User: What is the target, and where does the binder sit on it?

Model: The target is archease from Archaea, a protein that assists RNA ligation. The site spans a strand, the face of a helix and nearby loops. The 70-residue minibinder runs a strand alongside the target's strand and sets its first helix against the helix and loops. Every structure and binding outcome here is computed, not measured.

User: Here is the target sequence: MDQPFRPLRDGVTYREHTADLWVEARGKDIEEVVNRLVNGLYGVIASSMNVKGEGVRKEIQGEGPDLETALVELLSEVLYMFDAGPYVVVESIVSVERGEKWDRINLSGKWYEFEIPEEHMGMEIKAVTYHGTEIRKEGREMVAKVLLDL

And the starting binder, our current lead: DDLEEVLRLRFPLEDLAEILQEFFGPIRRVSPDAKIAFEVINHGDGTVTMTIYAALSEEARERLERELEQ

The predicted pose of the binder on its target:
Amino acid sequence: MDQPFRPLRDGVTYREHTADLWVEARGKDIEEVVNRLVNGLYGVIASSMNVKGEGVRKEIQGEGPDLETALVELLSEVLYMFDAGPYVVVESIVSVERGEKWDRINLSGKWYEFEIPEEHMGMEIKAVTYHGTEIRKEGREMVAKVLLDL
Amino acid sequence: DDLEEVLRLRFPLEDLAEILQEFFGPIRRVSPDAKIAFEVINHGDGTVTMTIYAALSEEARERLERELEQ
């Protein structure tokens, strides 16, 4: 099937005008950093959200041959839950498992259906990408940086 | 083809979505095909620093400045 073809916002034809959005978070450990990245993702999408119902406890995960890959996979799952559920996570707990050839980042918390008032809508995130993803230690801080495709 | 810093602001995380929207539109209006990159640093204290980079001609940059002034 052919590539999607979208009209321009103000014109007859629209090609996707992508922008790069780097989100960086810092914290005392990777668990705190990952939580801050999740909140960063939500902050890009909306200034506020109205959660509905009681919420459901659920764990999601990202896996890969290194921690950076696991991070991208996890954040991609967060985005999927946002788009498909739709669900957002509140009060998440993050844990990291590191193996010889495989790393996993788990995120568990309460997931709620939500609504975003039109006046609080932000940018659409099309994808969490692998390009340039970095997790590093700077002094006593952990730092992670991911590239979002808008 | 040169990404240059256009703007750097620090503000509450809760304002990120609105502020991103506020600057994305004007940049696209003055330069529809420009490469744009945003960098957002979540400091963990409730604030973020956003830096906007764009590959703009001097003319487009001047137009953008006028548009952002009101």
């Amino acid at each position: 099937m052919d590539q999607p073809f979208r009209p321009l916002r103000d014109g007859v034809t629209y090609r996707e005008h992508t922008a790069d959005l780097w989100v960086e978070a810092r914290g005392k450990d990777i668990e705190e950093v990952v939580n801050r990245l999740v909140n960063g993702l939500y902050g890009v999408i909306a200034s506020s959200m109205n959660v509905k119902g009681e919420g459901v406890r659920k764990e999601i995960q990202g896996e890969g041959p290194d921690l950076e890959t696991a991070l991208v996979e996890l954040l991609s799952e967060v985005l999927y839950m946002f788009d498909a559920g739709p669900y957002v996570v509140v009060e998440s707990i993050v844990s990291v498992e590191r193996g010889e050839k495989w790393d996993r980042i788990n995120l568990s918390g309460k997931w709620y259906e939500f609504e975003i008032p039109e006046e609080h809508m932000g940018m659409e995130i099309k994808a969490v990408t692998y390009h340039g993803t970095e997790i590093r230690k700077e002094g006593r801080e952990m730092v992670a940086k991911v590239l979002l495709d808008l | 083809d040169d990404l240059e810093e256009v703007l750097r602001l620090r503000f509450p995380l809760e304002d990120l979505a609105e502020i991103l929207q506020e600057f994305f539109g004007p940049i696209r209006r003055v330069s529809p095909d420009a490469k744009i990159a945003f960098e957002v640093i979540n400091h963990g204290d409730g604030t973020v620093t956003m830096t906007i980079y764009a590959a703009l001609s001097e003319e487009a940059r001047e137009r953008l400045e006028r548009e952002l002034e009101q």

Take L16D+G44D. Binder Leu16, in the first helix, rests on target Gly43 and Val44, while binder Gly44, in a loop, grazes target Arg36. Should this mutant bind worse than the lead?

Model: Yes, it is predicted to bind far worse, and it has no reliable placement on the target. Burying a charge against a nonpolar patch is a likely cause, though the two mutations cannot be judged separately.

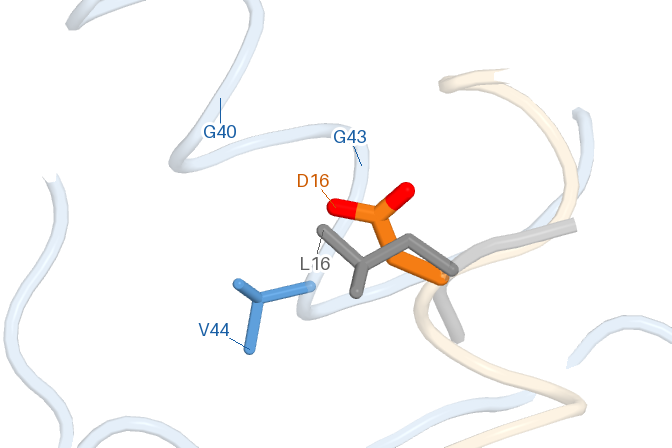
L16D laid onto the earlier design's pose near target Gly40, Gly43 and Val44, with the old side chain gray, the new one orange and target residues blue. Dashes in these pictures mark polar contacts in a single prediction; the discussion ignores those that don't recur across predictions.

User: Ala37, on the binder's pairing strand, only brushes target Asp20. My claim is that A37Y binds better. Do you agree?

Model: I disagree; the prediction is about equal. The tyrosine lies against Asp20, binder Phe24 reaches target Ala19, and binder Lys35 forms a salt bridge with Asp20. These extra contacts apparently add little.

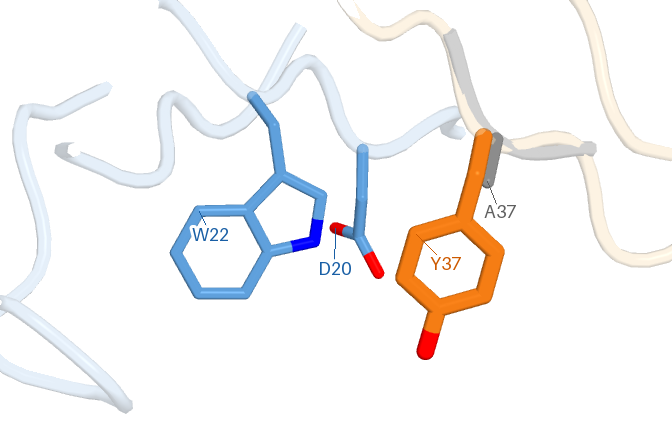
A37Y beside target Asp20 and Trp22.

User: Binder Ala17, in the first helix, makes a backbone hydrogen bond with target Gly43 and nestles against Ala46 and Ser47. How does A17L compare with the lead?

Model: Its predicted binding is far worse, with no dependable docking. A backbone hydrogen bond requires the chains to come close, so there is probably too little room for leucine.

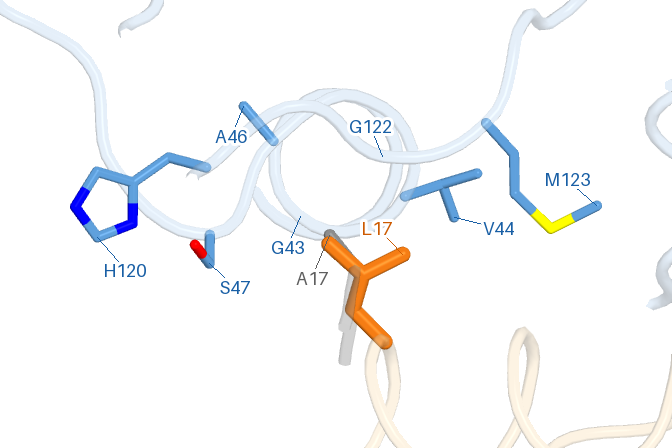
A17L among target Gly43, Val44, Ala46, Ser47 and Met123.

User: Could A17S, at that same alanine, cost the binder some grip?

Model: Yes, the modelled grip loosens, though less drastically, and the placement is again uncertain. Serine is only a little larger, but its hydroxyl may be shielded from water without finding a partner.

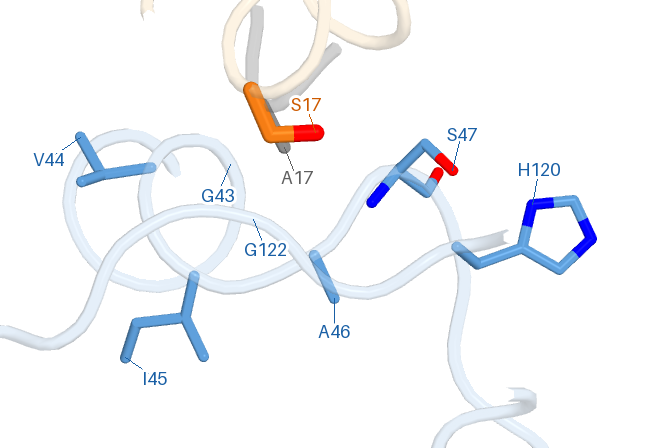
A17S near target Gly43, Ala46 and Ser47.

User: Arg28, further along the binder's helix, hydrogen-bonds to the backbone of target Thr18. What happens with R28F?

Model: Binding is expected to weaken, and no trustworthy arrangement emerges. A phenyl ring cannot donate that hydrogen bond, which may explain the loss.

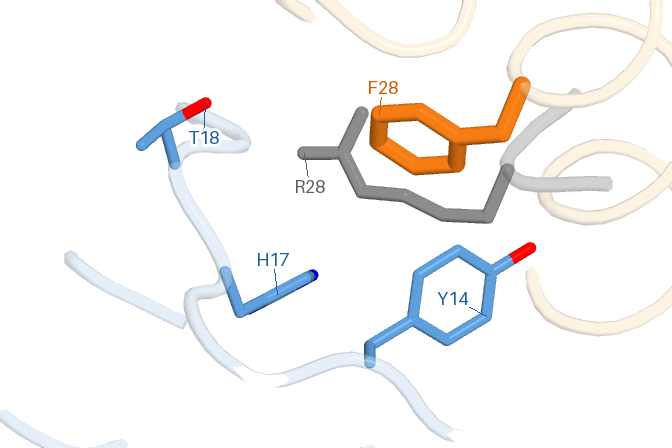
R28F near target Tyr14, His17 and Thr18.

User: On the binder's strand, Glu39 leans on target Trp22 and forms a salt bridge with Lys145, but also sits near the like charge of Glu24. Should E39V bind worse than the lead?

Model: No, it is predicted to bind better, and it becomes the current lead. Valine keeps the Trp22 contact and gives up both charge interactions. Relief from repulsion, together with valine's preference for strands, plausibly outweighs the lost salt bridge.

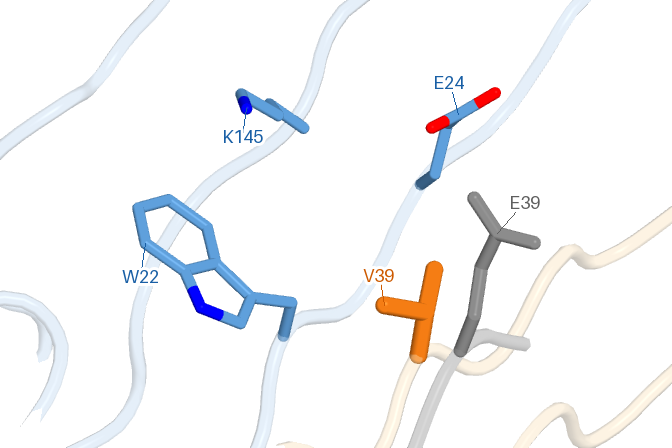
E39V with target Trp22, Glu24 and Lys145.

User: Binder Ala17 still meets target Gly43 and Ala46. Binder Asn42, on the strand, pairs backbones with target Glu24 and hydrogen-bonds to the backbone of Arg36. Would you agree that A17K+N42R is a better binder?

Model: No, the prediction is far worse, without a credible bound position. Lysine would be expected to crowd the space around position 17, and the new arginine might repel target Arg36. This mutant cannot apportion the blame.

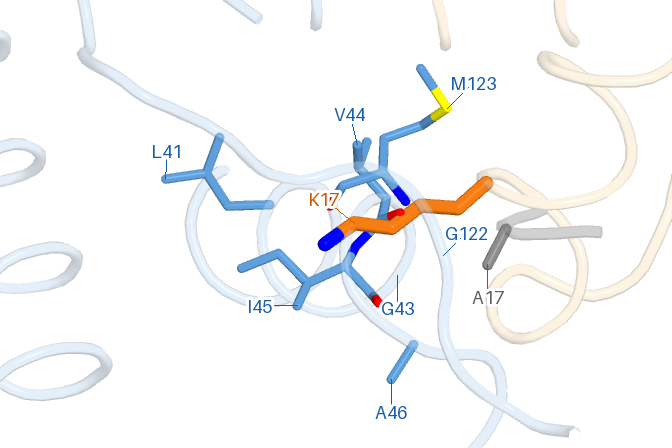
A17K laid onto the earlier design's pose near target Gly43, Val44, Ala46 and Met123.

User: In a binder loop, Pro32 hydrogen-bonds through its backbone to target His17, which Lys35 touches lightly. How does P32L+K35W compare with the lead?

Model: It is predicted to bind comparably. Leu32 makes no lasting contact, while Trp35 settles against target Asp20. A loss and a gain may cancel, or this loop may simply contribute little.

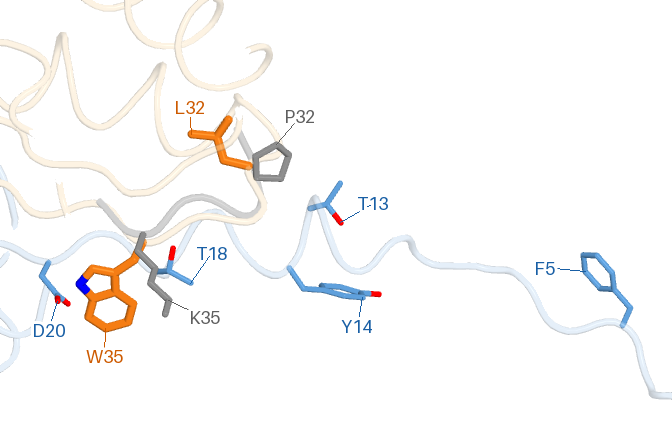
P32L+K35W near target Phe5, Tyr14, Thr18 and Asp20.

User: Glu14, in the binder's first helix, just skims target Ser47. Could E14P loosen the grip?

Model: No, the computed grip stays about as before. Proline skims Ser47 in the same way. It often disrupts helices, but is probably tolerated here because it falls near the helix's start.

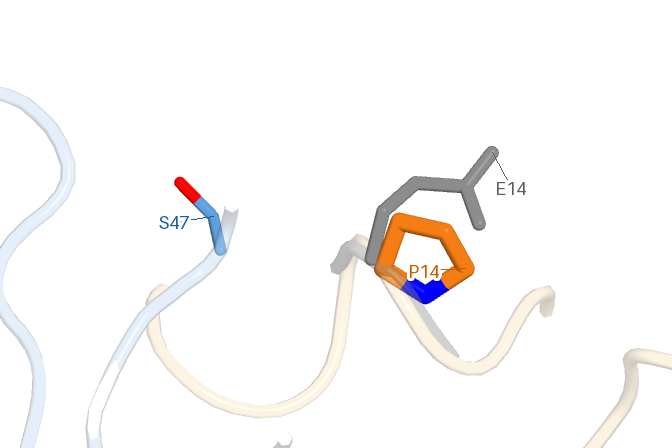
E14P beside target Ser47.

User: Binder Asn42 has those hydrogen bonds to the backbones of target Glu24 and Arg36. What happens to binding with N42I?

Model: It improves in the prediction, so this mutant, which retains E39V, is the new lead. Isoleucine keeps the backbone pairing with Glu24 and fits against target Val23, Ala25 and Arg36, while binder Leu13 gains contact with target Asn39. Filling the gap between the target's strand and helix with a nonpolar side chain seems worth more than asparagine's bond to Arg36.

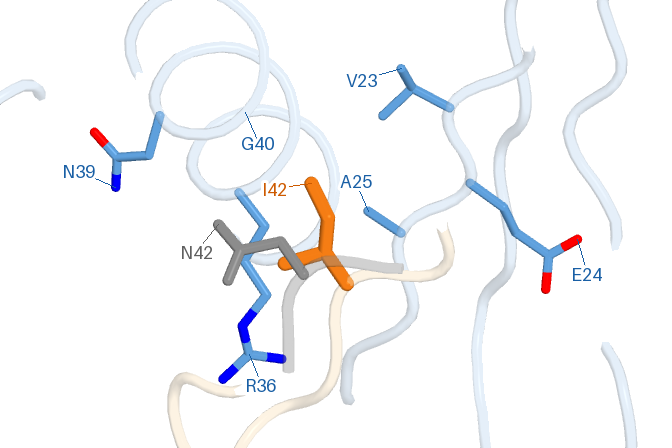
N42I among target Val23, Glu24, Ala25 and Arg36.

User: Binder Phe38 pairs its backbone with target Asp20 and Trp22, and its ring lies on Leu21. Should we expect F38V to bind worse than the lead?

Model: No, it should bind about the same. Valine preserves the pairing and the Leu21 contact, although binder Gln21 loses touch with target Met123. The aromatic ring itself appears dispensable.

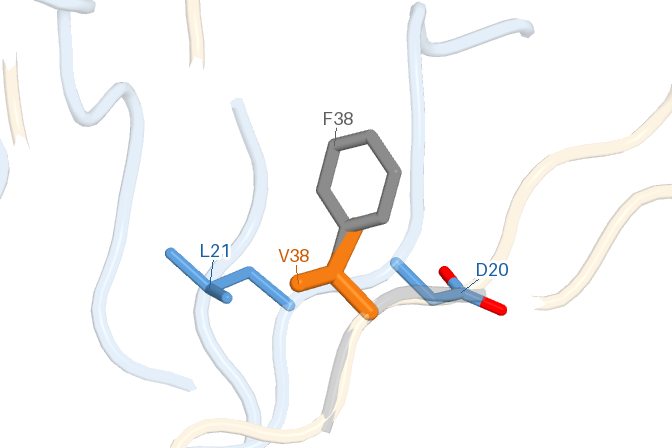
F38V with target Asp20 and Leu21.

User: Consider A17E, replacing the binder alanine that bonds to target Gly43 and touches Ala46. I claim it beats the lead.

Model: I disagree; it is modelled as far worse. Glutamate keeps the Gly43 bond and presses against target Val44, Ala46, Ser47, Met121 and Gly122. Those contacts probably reflect a charge squeezed into a cramped spot, consistent with the other replacements here.

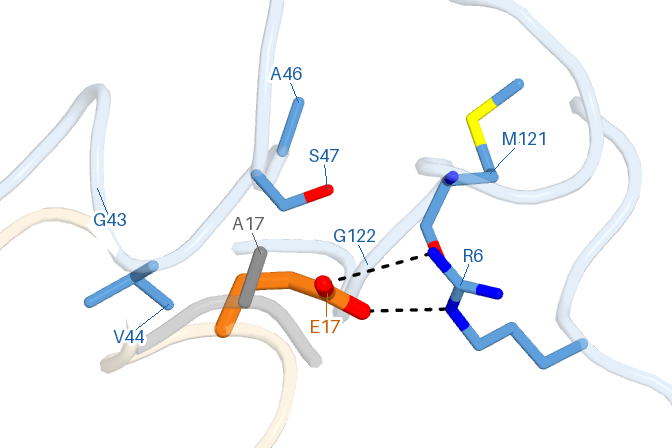
A17E among target Gly43, Val44, Ala46, Ser47, Met121 and Gly122.

User: In the current lead, the binder's loop residue Lys35 has only a glancing contact with target Glu16. Where does K35R leave binding?

Model: Predicted binding is comparable. Arginine forms a salt bridge with target Asp10 and lies along Tyr14, and binder Val39 picks up target Phe5. A salt bridge on a loop may gain little when water competes for both charges.

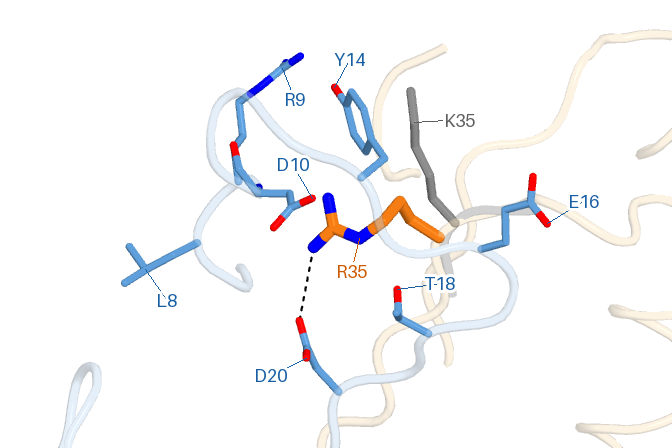
K35R near target Asp10, Tyr14 and Glu16.

User: Phe24, in the binder's helix, sits against target Ala19 and Met123. Could F24M cost some grip?

Model: No, the predicted grip is much the same. Methionine keeps Ala19 and loses Met123, while binder Ile36 and Phe38 now reach Ala19 as well. Small adjustments by these neighbours may compensate.

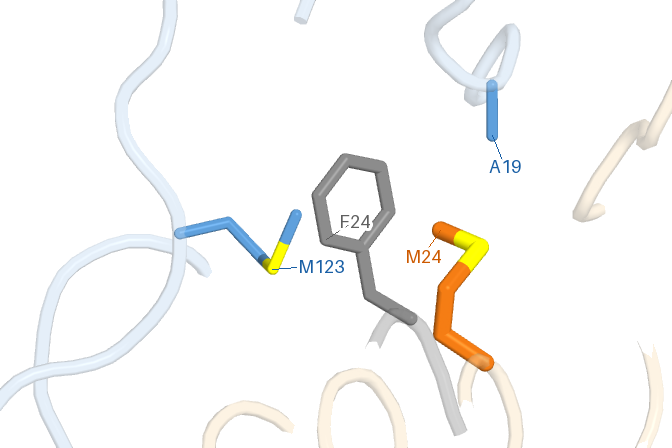
F24M with target Ala19 and Met123.

User: What happens with F38L, where the binder's phenylalanine pairs with target Asp20 and Trp22 and covers Leu21?

Model: Binding gets weaker in the model. Leucine keeps the same partners, just as valine does, so the contacts do not explain the difference. Leucine's shape, or a weaker preference for strands than either phenylalanine or valine, could be responsible.

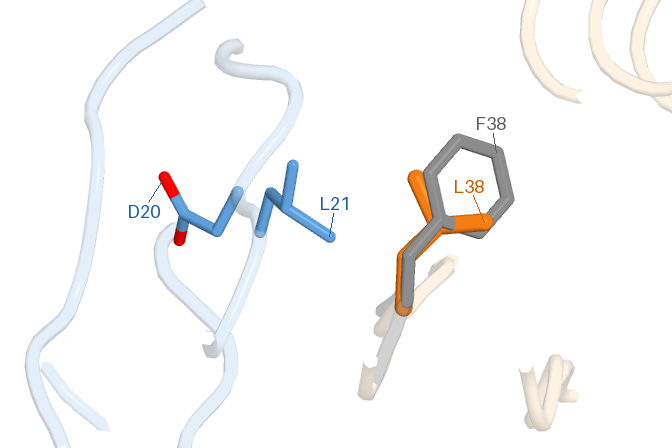
F38L with target Asp20 and Leu21.

User: Binder Leu13, in the first helix, touches target Asn39, and binder Ala37 is at the fringe of target Asp20. Should L13F+A37R bind worse than the lead?

Model: No, it is expected to bind better, and both mutations join E39V and N42I in the new lead. Phe13 spreads over target Asn39, Gly40 and Gly43, where the glycines leave a flat surface that should suit a ring. Arg37 lies against target Asp20 and Trp22 and forms a salt bridge with Asp20. Binder Ile42 also adds backbone pairing with target Arg26. Either mutation, or both, could account for the gain.

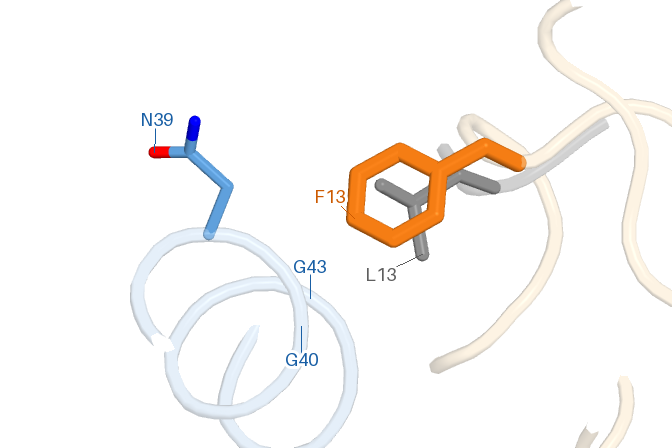
L13F over target Asn39, Gly40 and Gly43.

User: Ile41, on the binder's strand, rests against target Glu24. Agree or disagree that I41F binds better?

Model: Disagree; it is predicted to bind worse, so the lead stands. The ring contacts both Glu24 and Arg26 of the target, so lost contact is not the explanation. Compact, branched isoleucine may simply support the strand better.

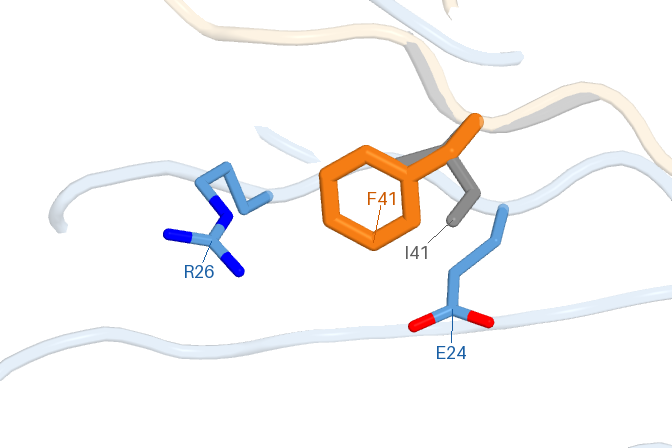
I41F beside target Glu24 and Arg26.

User: Which design comes out best overall?

Model: The one carrying L13F+A37R+E39V+N42I. It is predicted to bind far better than the starting binder, with a confidently modelled interface.

Its sequence is: DDLEEVLRLRFPFEDLAEILQEFFGPIRRVSPDAKIRFVVIIHGDGTVTMTIYAALSEEARERLERELEQ

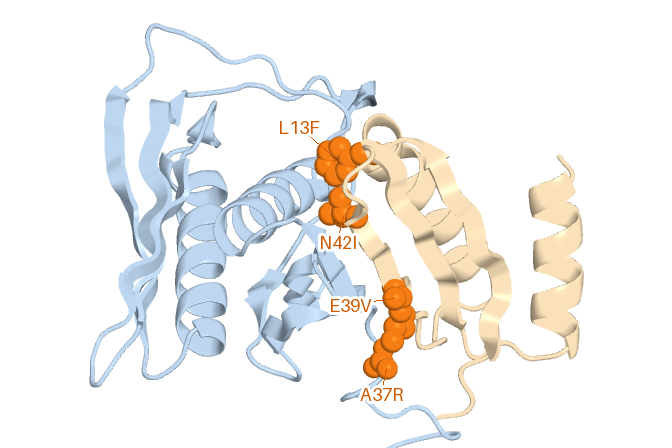
The final complex, with the target pale blue, the binder pale orange and side chains that differ from the start as orange spheres.

User: So what does this target want from a binder?

Model: The predictions favor a strand that pairs with the target's strand, with binder positions 36, 38, 40 and 42 making backbone hydrogen bonds to target Asp20, Trp22, Glu24 and Arg26. Along it, they favor phenylalanine or valine at 38, valine at 39 against target Trp22, isoleucine at 41, and isoleucine at 42 reaching toward the target's helix.

In the binder's helix, they favor alanine at 17, close against target Gly43. The best design surrounds it with Leu16 and Leu20 on target Val44, and keeps Gln21 bonded to the backbone of target Gly122. Position 24 accepts phenylalanine or methionine, and Arg28 is preferred to phenylalanine. Phe13 over the target's glycines and Arg37 beside its Asp20 are favored as a pair.

The predictions argue against larger, polar or charged side chains at binder position 17, leucine at 38, glutamate at 39 and phenylalanine at 41. Aspartates at 16 and 44 are disfavored together. Binder positions 14, 32 and 35 appear tolerant, and added contacts alone are a poor guide to better predicted binding.